# Reading the interface of a minibinder for a DUF3168 protein

The target is a DUF3168 domain-containing protein from Halomonas.

Target sequence: MIQVDIYQAIEELAEGRVFALVAPQGTAVPYLVHSLPSRNSDDTIAGMGATRASVQLDAYAHSQLEADQLLEAAIDALDTLDPGELTQLQDYETDTALYRATAELTIWH

Starting binder sequence: SEQAELEAFLREAGRQHPGAVQTFLTLLRGGRGEKLPVAPHISRRDARRILREFRDFFVEMKEEAPPPFRERIQETIDNYEELLEEYQ

Predicted structure:
């Protein structure tokens, strides 16, 4: 299962503050969120055995530098899954009052 | 302990969604009544789809859980339902 492989690769980052899609309110920073907005079932070639996952990583911190550093560590940790199509964004999230670094990448498994 | 027993159950029954289990376990250790913030950088449609998947996952786990744990799991289901309303 790709979501298990992703979590196992990144689970120790941010002292274990790694969550799927949402993080609890009040979570200490930095923390890392991952999600699978596009799954292989939408585009999978049936019977081929290959699956494609679009994976999004969001790193939250009190500074953009910390967010960027956590995100880069997460991207590096996912190298073992041989990712492609990396896109990165930076933002400030007003609802949480935190800086955010976001990456989207593709993993075939 | 009762909490350790619940954690062991959730990690085994929920091993296919470890990130969602980690969110629940973090709430459990940190106290009651906490709200989930939403990771905002995906579309409303994708967010709703994933939130429903996680809610349904916890509903299934609640049905398999020993009775003393069901109320704690229901609190997490309710949190996901609140998020789903925000993403209507």
């Amino acid at each position: 299962m790709i979501q298990v492989d992703i979590y196992q690769a990144i689970e120790e980052l941010a002292e274990g503050r790694v969550f799927a899609l949402v993080a609890p309110q009040g979570t200490a920073v930095p923390y890392l969120v991952h999600s699978l907005p596009s799954r292989n079932s939408d585009d999978t070639i049936a019977g081929m055995g290959a699956t494609r996952a679009s994976v999004q990583l969001d790193a939250y911190a009190h500074s953009q530098l910390e967010a960027d550093q956590l995100l880069e560590a997460a991207i590096d940790a996912l190298d073992t899954l041989d990712p492609g199509e990396l896109t990165q964004l930076q933002d400030y999230e007003t609802d949480t009052a935190l800086y955010r670094a976001t990456a989207e990448l593709t993993i075939w498994h | 302990s009762e909490q350790a027993e619940l954690e062991a159950f959730l990690r085994e029954a929920g091993r296919q969604h470890p990130g969602a289990v980690q969110t629940f376990l973090t709430l459990l250790r940190g106290g009651r009544g906490e709200k989930l913030p939403v990771a905002p950088h995906i579309s409303r449609r994708d967010a709703r789809r994933i939130l429903r998947e996680f809610r349904d996952f916890f509903v299934e786990m609640k049905e398999e859980a020993p009775p003393p744990f069901r109320e704690r799991i229901q609190e997490t289901i309710d949190n996901y339902e609140e998020l789903l309303e925000e993403y209507q």

However plausible they seem, the structures and binding effects described here are computed predictions, not measurements.

## 1. Q22W and H41T

Q: Binder Q22, in helix 2, rests on target Y7 and F19 and hydrogen-bonds to the G16 backbone. Binder loop residue H41 touches target L89 and T102. Are Q22W and H41T likely to hurt the interaction?

A: Yes, they likely hurt it badly. No reliable complex emerges. Tryptophan may be too bulky here, but either substitution could be responsible.

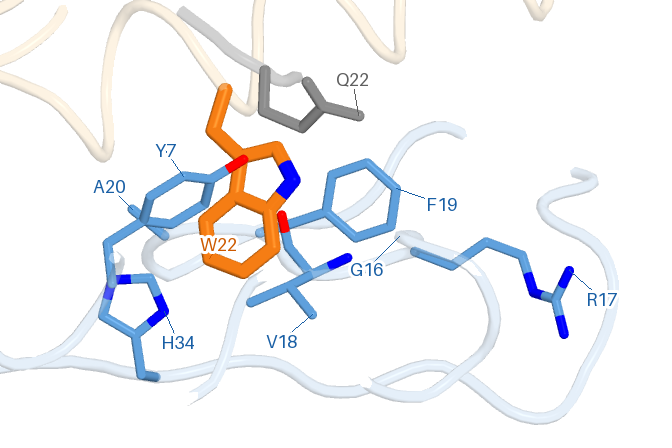
Q22W overlaid on the earlier pose, with the old side chain gray, the new one orange, and target residues including Y7, G16 and F19 blue. In every panel, a dashed line is a polar contact in that particular model; the text goes by what most predictions agree on, which may be fewer bonds.

## 2. H17K and H41F

Q: Binder loop residue H17 grazes target Q3, while binder H41 meets target L89 and T102. What are H17K and H41F likely to do to binding?

A: Likely diminish it greatly. The mutant cannot be placed with confidence, so there are no contacts to explain the loss.

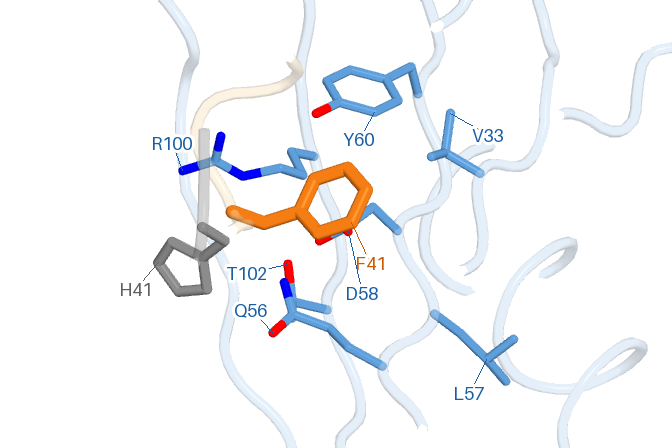
H41F overlaid on the earlier pose, near target Q56, D58 and T102.

## 3. R49K and L83M

Q: Binder R49, in helix 3, hydrogen-bonds to the target P37 backbone, and binder L83, in helix 4, touches target V22. Is binding enhanced by R49K with L83M?

A: No, it is predicted to be much diminished, with no dependable pose. The shorter lysine may miss the backbone that arginine reaches, although L83M could also matter.

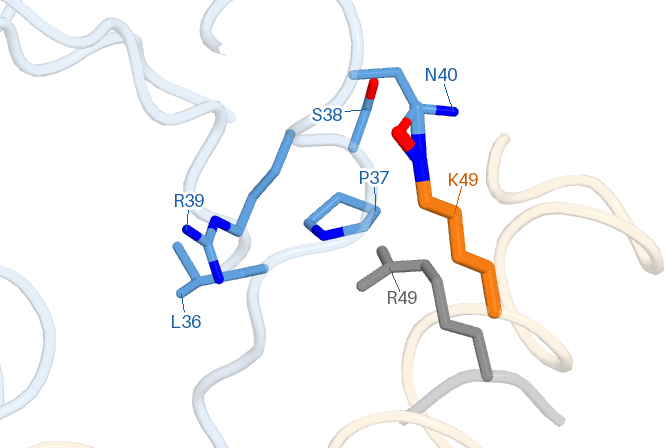
R49K beside target L36, P37 and R39.

## 4. Q16N and H41R

Q: Binder loop residue Q16 touches target M1, and its backbone hydrogen-bonds to target Q3. Binder H41 lies against target L89 and T102. Could you say whether Q16N with H41R is likely to hurt?

A: No, it should actually help, and this mutant becomes the best design so far. N16 keeps both contacts, while R41 only brushes target Q56, L89 and E104. Elsewhere, binder G33 and K35 gain backbone hydrogen bonds to target Q25 and A23, which may explain more than either new side chain does directly.

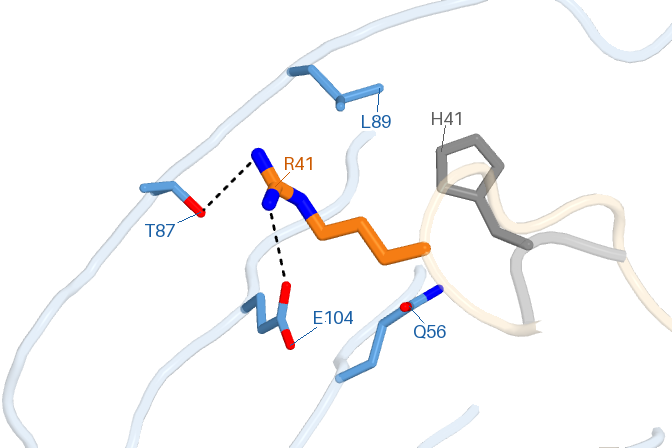
H41R near target Q56, L89 and E104, with the old binder overlaid on the new pose.

## 5. G19I and R41K

Q: Binder G19, in helix 2, just reaches target Y7, F19, A20 and H34. Binder R41 skims target Q56, L89 and E104. What are G19I and R41K likely to do?

A: Likely weaken binding severely. No trustworthy pose results. Glycine may let the helix approach where isoleucine cannot fit, though the lysine's share is unknown.

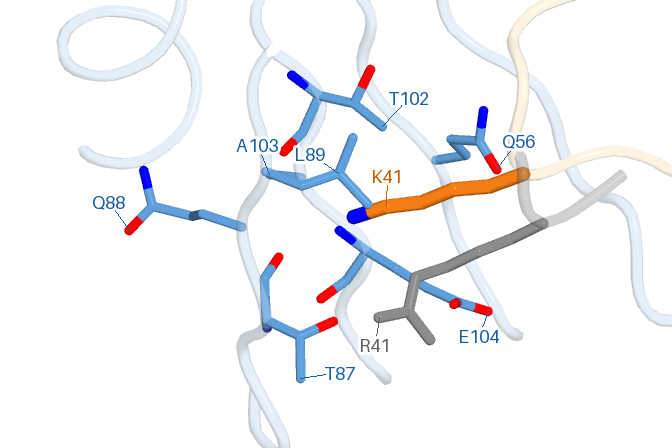
R41K overlaid on the earlier pose, near target Q56, L89 and E104.

## 6. I50Q and F54E

Q: In binder helix 3, I50 rests on target L21 and F54 on target A20. Do I50Q and F54E enhance binding?

A: No, predicted binding falls sharply. Both new residues touch target L21, and Q50 hydrogen-bonds to the target L36 backbone, but the backbone bonds from binder G33 and K35 disappear. Placing a charge and an amide against leucine is probably costly.

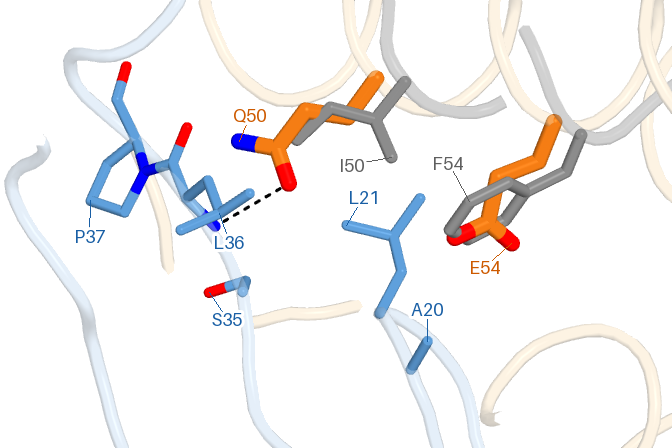
I50Q and F54E beside target A20, L21 and L36.

## 7. V38I and I50L

Q: Binder strand residue V38 touches target E93, and its backbone hydrogen-bonds to E93 and R100. Binder I50 meets target L21. Would V38I with I50L hurt the interaction?

A: No, it probably stays about the same, and neither is kept. I38 only grazes target L21, V22 and Y60, while L50 touches target L21 and L36. The added packing may offset losses such as binder G33's backbone bond.

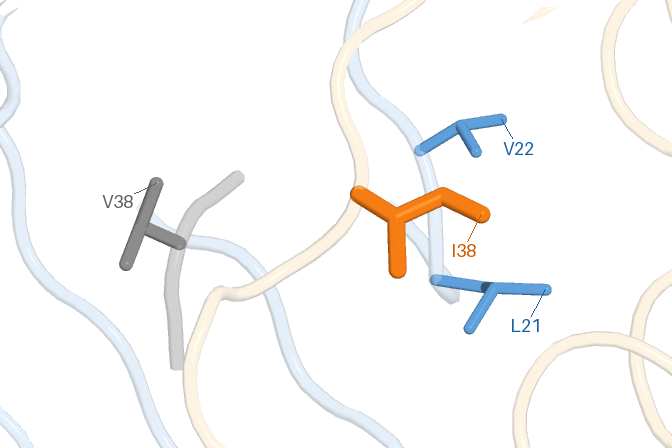
V38I near target L21 and V22, with the old binder overlaid on the new pose.

## 8. P18T and A20G

Q: In binder helix 2, P18 sits against target V4 and Y7, and A20 lightly touches the target's own A20. What should P18T and A20G do to binding?

A: Likely diminish it greatly. No convincing complex forms in the model. Threonine may suit this nonpolar patch less well than proline, and glycine may loosen the helix.

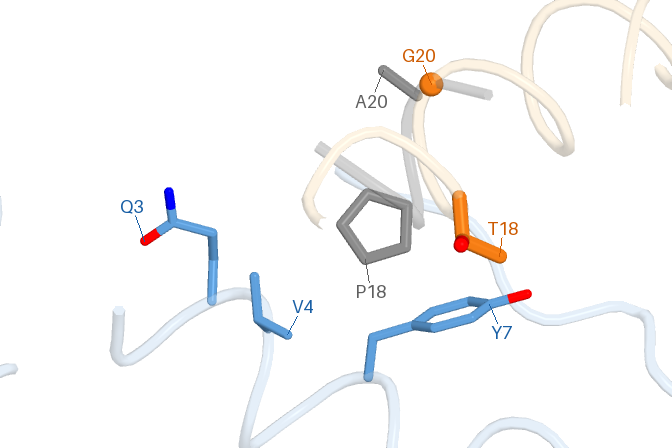
P18T and A20G overlaid on the earlier pose, near target Q3, V4 and Y7.

## 9. E34Q and A39Q

Q: In the loops flanking the binder's strand, E34 touches target V22 and A39 grazes target R100. Is binding enhanced by E34Q with A39Q?

A: No, it is predicted to be essentially unaltered, and neither is kept. Q34 meets target P24, and Q39 brushes target Y60. Three hydrogen bonds to the target backbone vanish, so the contacts do not explain the even result.

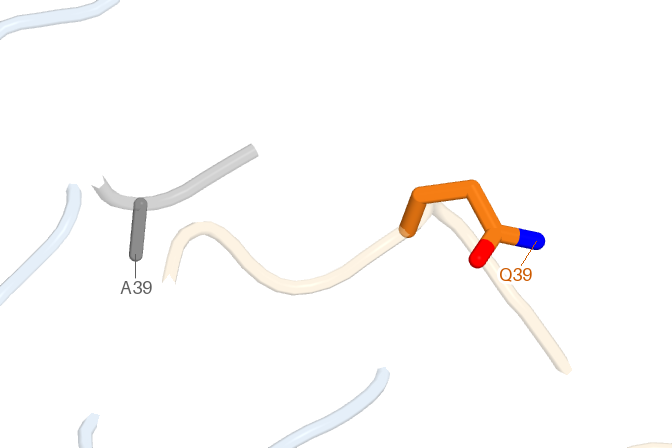
A39Q, with the old binder overlaid on the new pose and no target residue close enough to draw.

## 10. E34P and P37R

Q: Binder E34 touches target V22, and binder P37, in the strand, lies against target V22, V33 and Y60. Could you tell me whether E34P with P37R is likely to hurt?

A: No, it should help, making this the best design so far. P34 only skims target P24 and Q25. R37 pairs backbones with target A23, touches Q25 and forms a salt bridge with E93, despite nearby target R100. Binder K35 shifts its backbone bond to target Q25. Proline has no backbone NH to donate, so replacing it at 37 plausibly improves strand pairing.

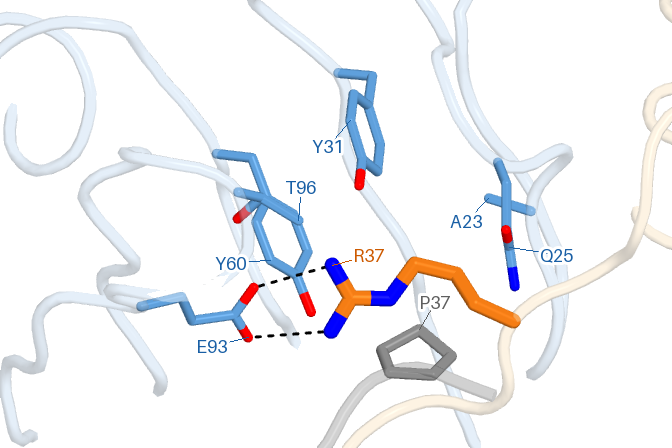
P37R near target A23, Q25 and E93, with the old binder overlaid on the new pose.

## 11. A39Q and R41G

Q: Binder A39 now touches target L21 and pairs with its backbone. Binder R41 meets target L89 and forms a salt bridge with E104. What are A39Q and R41G likely to do to binding?

A: Likely very little, and neither is carried forward. G41 gives up the salt bridge, while Q39 adds hydrogen bonds to target S35 and D58 and the V33 and Q56 backbones. The gain and loss may cancel.

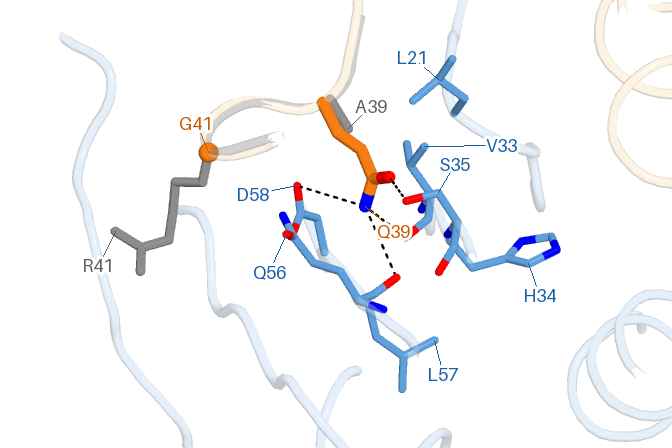
A39Q and R41G near target V33, S35, Q56 and D58.

## 12. Q22L and R37V

Q: Binder Q22 touches target F19 and hydrogen-bonds to the G16 backbone, while binder R37 engages target A23, Q25 and E93. Do Q22L and R37V enhance binding?

A: No, it is predicted to be diminished. L22 lies on target V18 and F19 without the hydrogen bond. V37 keeps the backbone pairing but loses the salt bridge. Either polar loss could contribute.

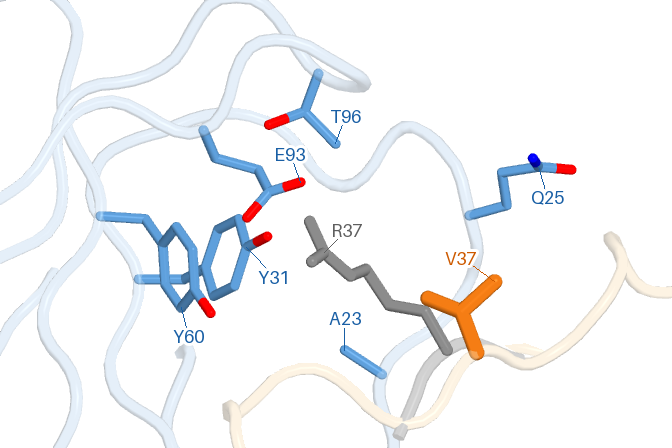
R37V beside target A23, Q25 and E93.

## 13. T23D and L36M

Q: Binder T23, in helix 2, hydrogen-bonds to the target V22 backbone and touches P24. Binder strand residue L36 covers the same two residues. Are T23D and L36M likely to hurt?

A: Yes, they likely hurt a great deal. D23 bonds to the target A20 backbone instead, M36 retains only target V22, and binder T26 also leaves target P24. A carboxylate probably cannot stand in for threonine's hydroxyl and methyl, although methionine may share the blame.

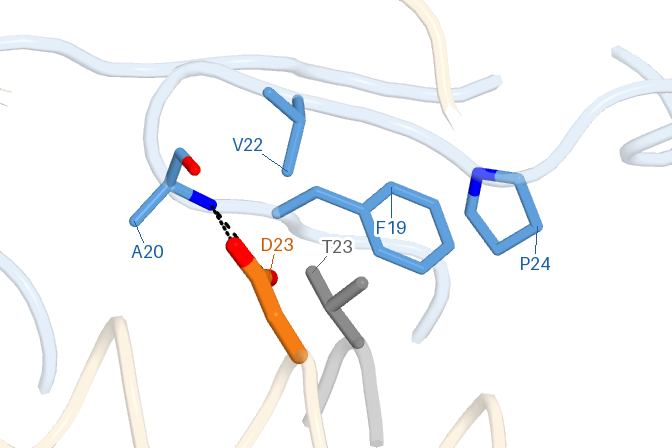
T23D among target A20, V22 and P24.

## 14. G19L and F54L

Q: Binder G19 lightly contacts target Y7, F19, A20 and H34, and binder F54 rests on target A20. What are G19L and F54L likely to do to binding?

A: Likely diminish it greatly. L19 presses against target Y7, V18, A20 and H34, and L54 moves to target L21, but binder N16 and T23 lose hydrogen bonds. As suspected for isoleucine, bulk at 19 may wedge the helix away.

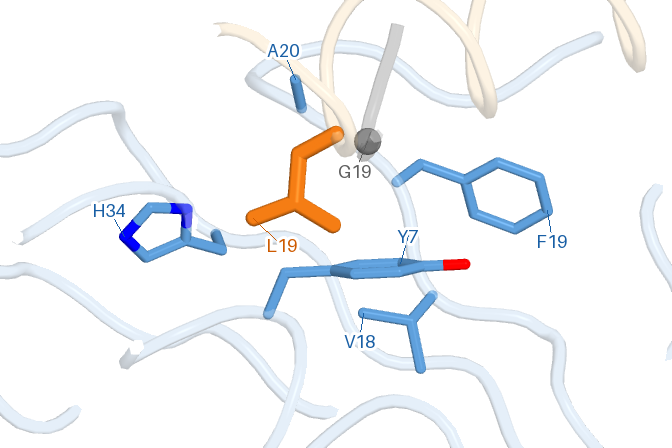
G19L among target Y7, V18, A20 and H34.

## 15. T23G and R49T

Q: Binder T23 touches target P24 and hydrogen-bonds to the V22 backbone, while binder R49 bonds to the target P37 backbone. Is binding enhanced by T23G with R49T?

A: No, modelled binding is diminished. G23 scarcely reaches target F19 and P24, and T49 makes no lasting contact. Losing both side-chain hydrogen bonds is a likely cause, though their shares cannot be separated.

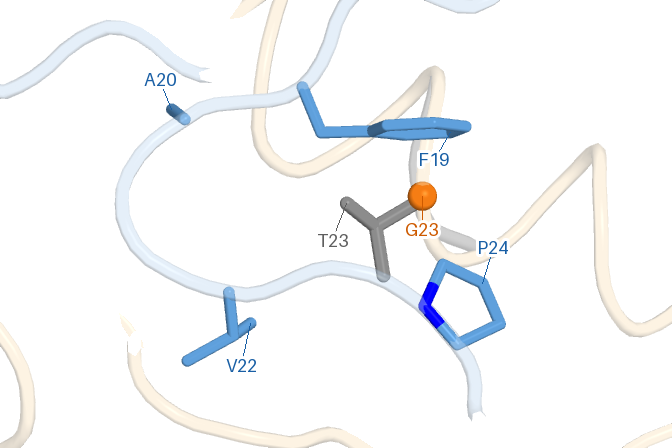
T23G near target F19, V22 and P24.

## 16. R37I and D46F

Q: Binder R37 contacts target A23, Q25 and E93, and binder D46, in helix 3, leans on target P37. Would you expect R37I with D46F to hurt the interaction?

A: Yes, it likely does. I37 preserves the backbone pairing without the salt bridge. F46 still touches target P37, but binder R49 loses its bond there. Together with the valine mutant, this suggests that arginine at 37 offers more than a backbone NH.

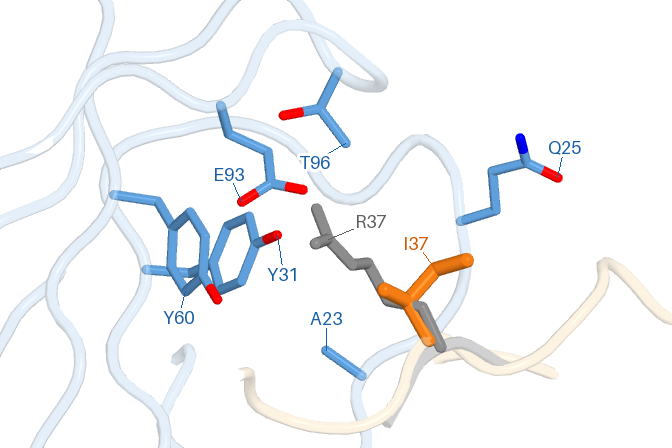
R37I beside target A23, Q25 and E93.

## 17. P34V and F54Q

Q: Binder P34 grazes target P24 and Q25, and binder F54 lies against target A20. What are P34V and F54Q likely to do to binding?

A: Likely enhance it, and both join the best design so far. V34 settles on target P24, and Q54 hydrogen-bonds to the target A20 backbone, although binder N16 and Q22 lose hydrogen bonds. Unlike glutamate or leucine, glutamine has a side chain that can donate to a carbonyl. That may help, but so may the valine's packing.

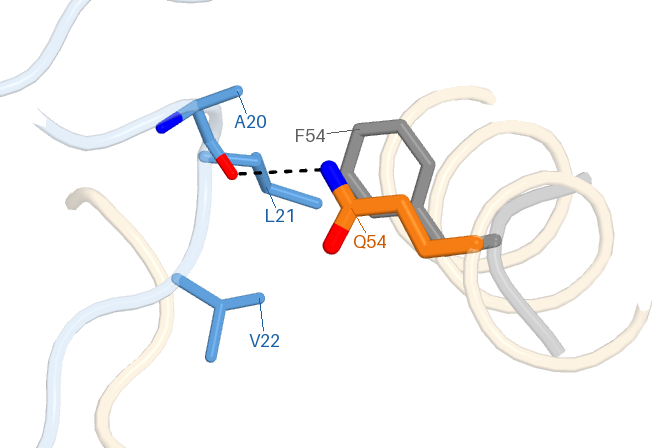
F54Q beside target A20, L21 and V22.

## 18. R41A and R49Y

Q: Binder R41 touches target L89 and forms a salt bridge with E104. Binder R49 hydrogen-bonds to the target L36 and P37 backbones, near target R39. Do R41A and R49Y enhance binding?

A: No, it is predicted to be far weaker, and neither is kept. A41 merely brushes target Q56, and Y49 lies against target R39. The lost salt bridge and hydrogen bonds probably outweigh any relief of charge repulsion. Unlike the R41G mutant, this one also lacks a glutamine at 39 that might compensate.

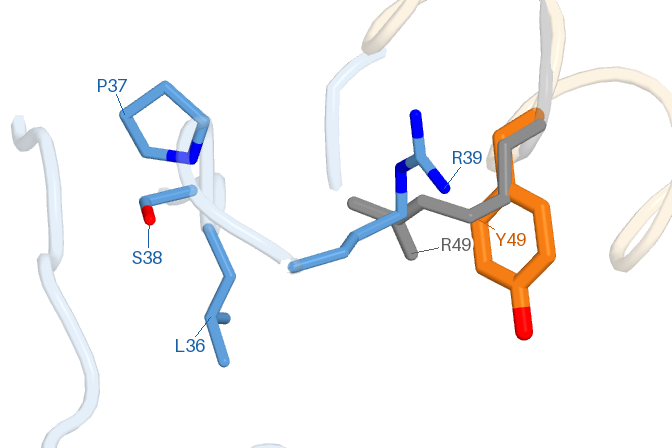
R49Y beside target L36, P37 and R39.

## What the predictions favor

The best design overall carries Q16N, E34V, P37R, H41R and F54Q, and is predicted to bind far better than the start.

Final binder sequence: SEQAELEAFLREAGRNHPGAVQTFLTLLRGGRGVKLRVAPRISRRDARRILREQRDFFVEMKEEAPPPFRERIQETIDNYEELLEEYQ

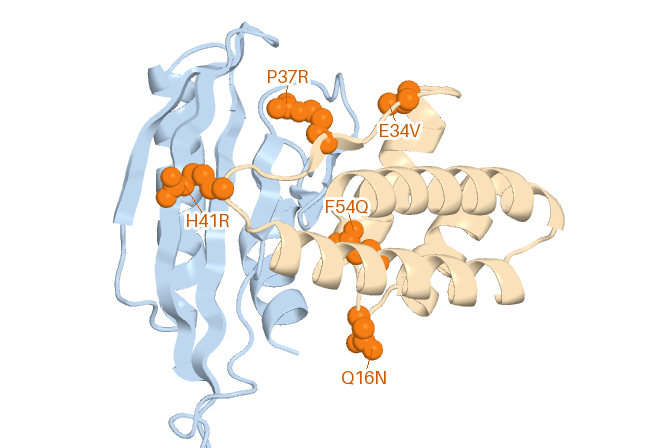
The whole final complex, with the target pale blue, the binder pale orange and side chains that differ from the start as orange spheres.

Because substitutions come in pairs, preferences at single positions remain inferences. The predictions favor an extended binder segment whose backbone, at K35, R37 and A39, pairs with target Q25, A23 and L21. Nonpolar side chains surround it: binder L27, V34 and L36 cover target P24, and binder V38, I42, I50 and L51 gather around target L21. Farther off, binder P18 rests on target V4 and Y7.

The favored polar residues have specific partners. Binder arginines at 37 and 41 reach target E93 and E104, although the latter appears dispensable alongside glutamine at 39. Binder T23, R49 and Q54 supply hydrogen-bond donors to the target backbone, and glutamine remains the preferred residue at binder position 22.

The predictions argue against bulk at binder position 19, proline at 37, negative charge at 23 or 54, and replacing the arginines at 37 and 49 with side chains that give up their polar contacts.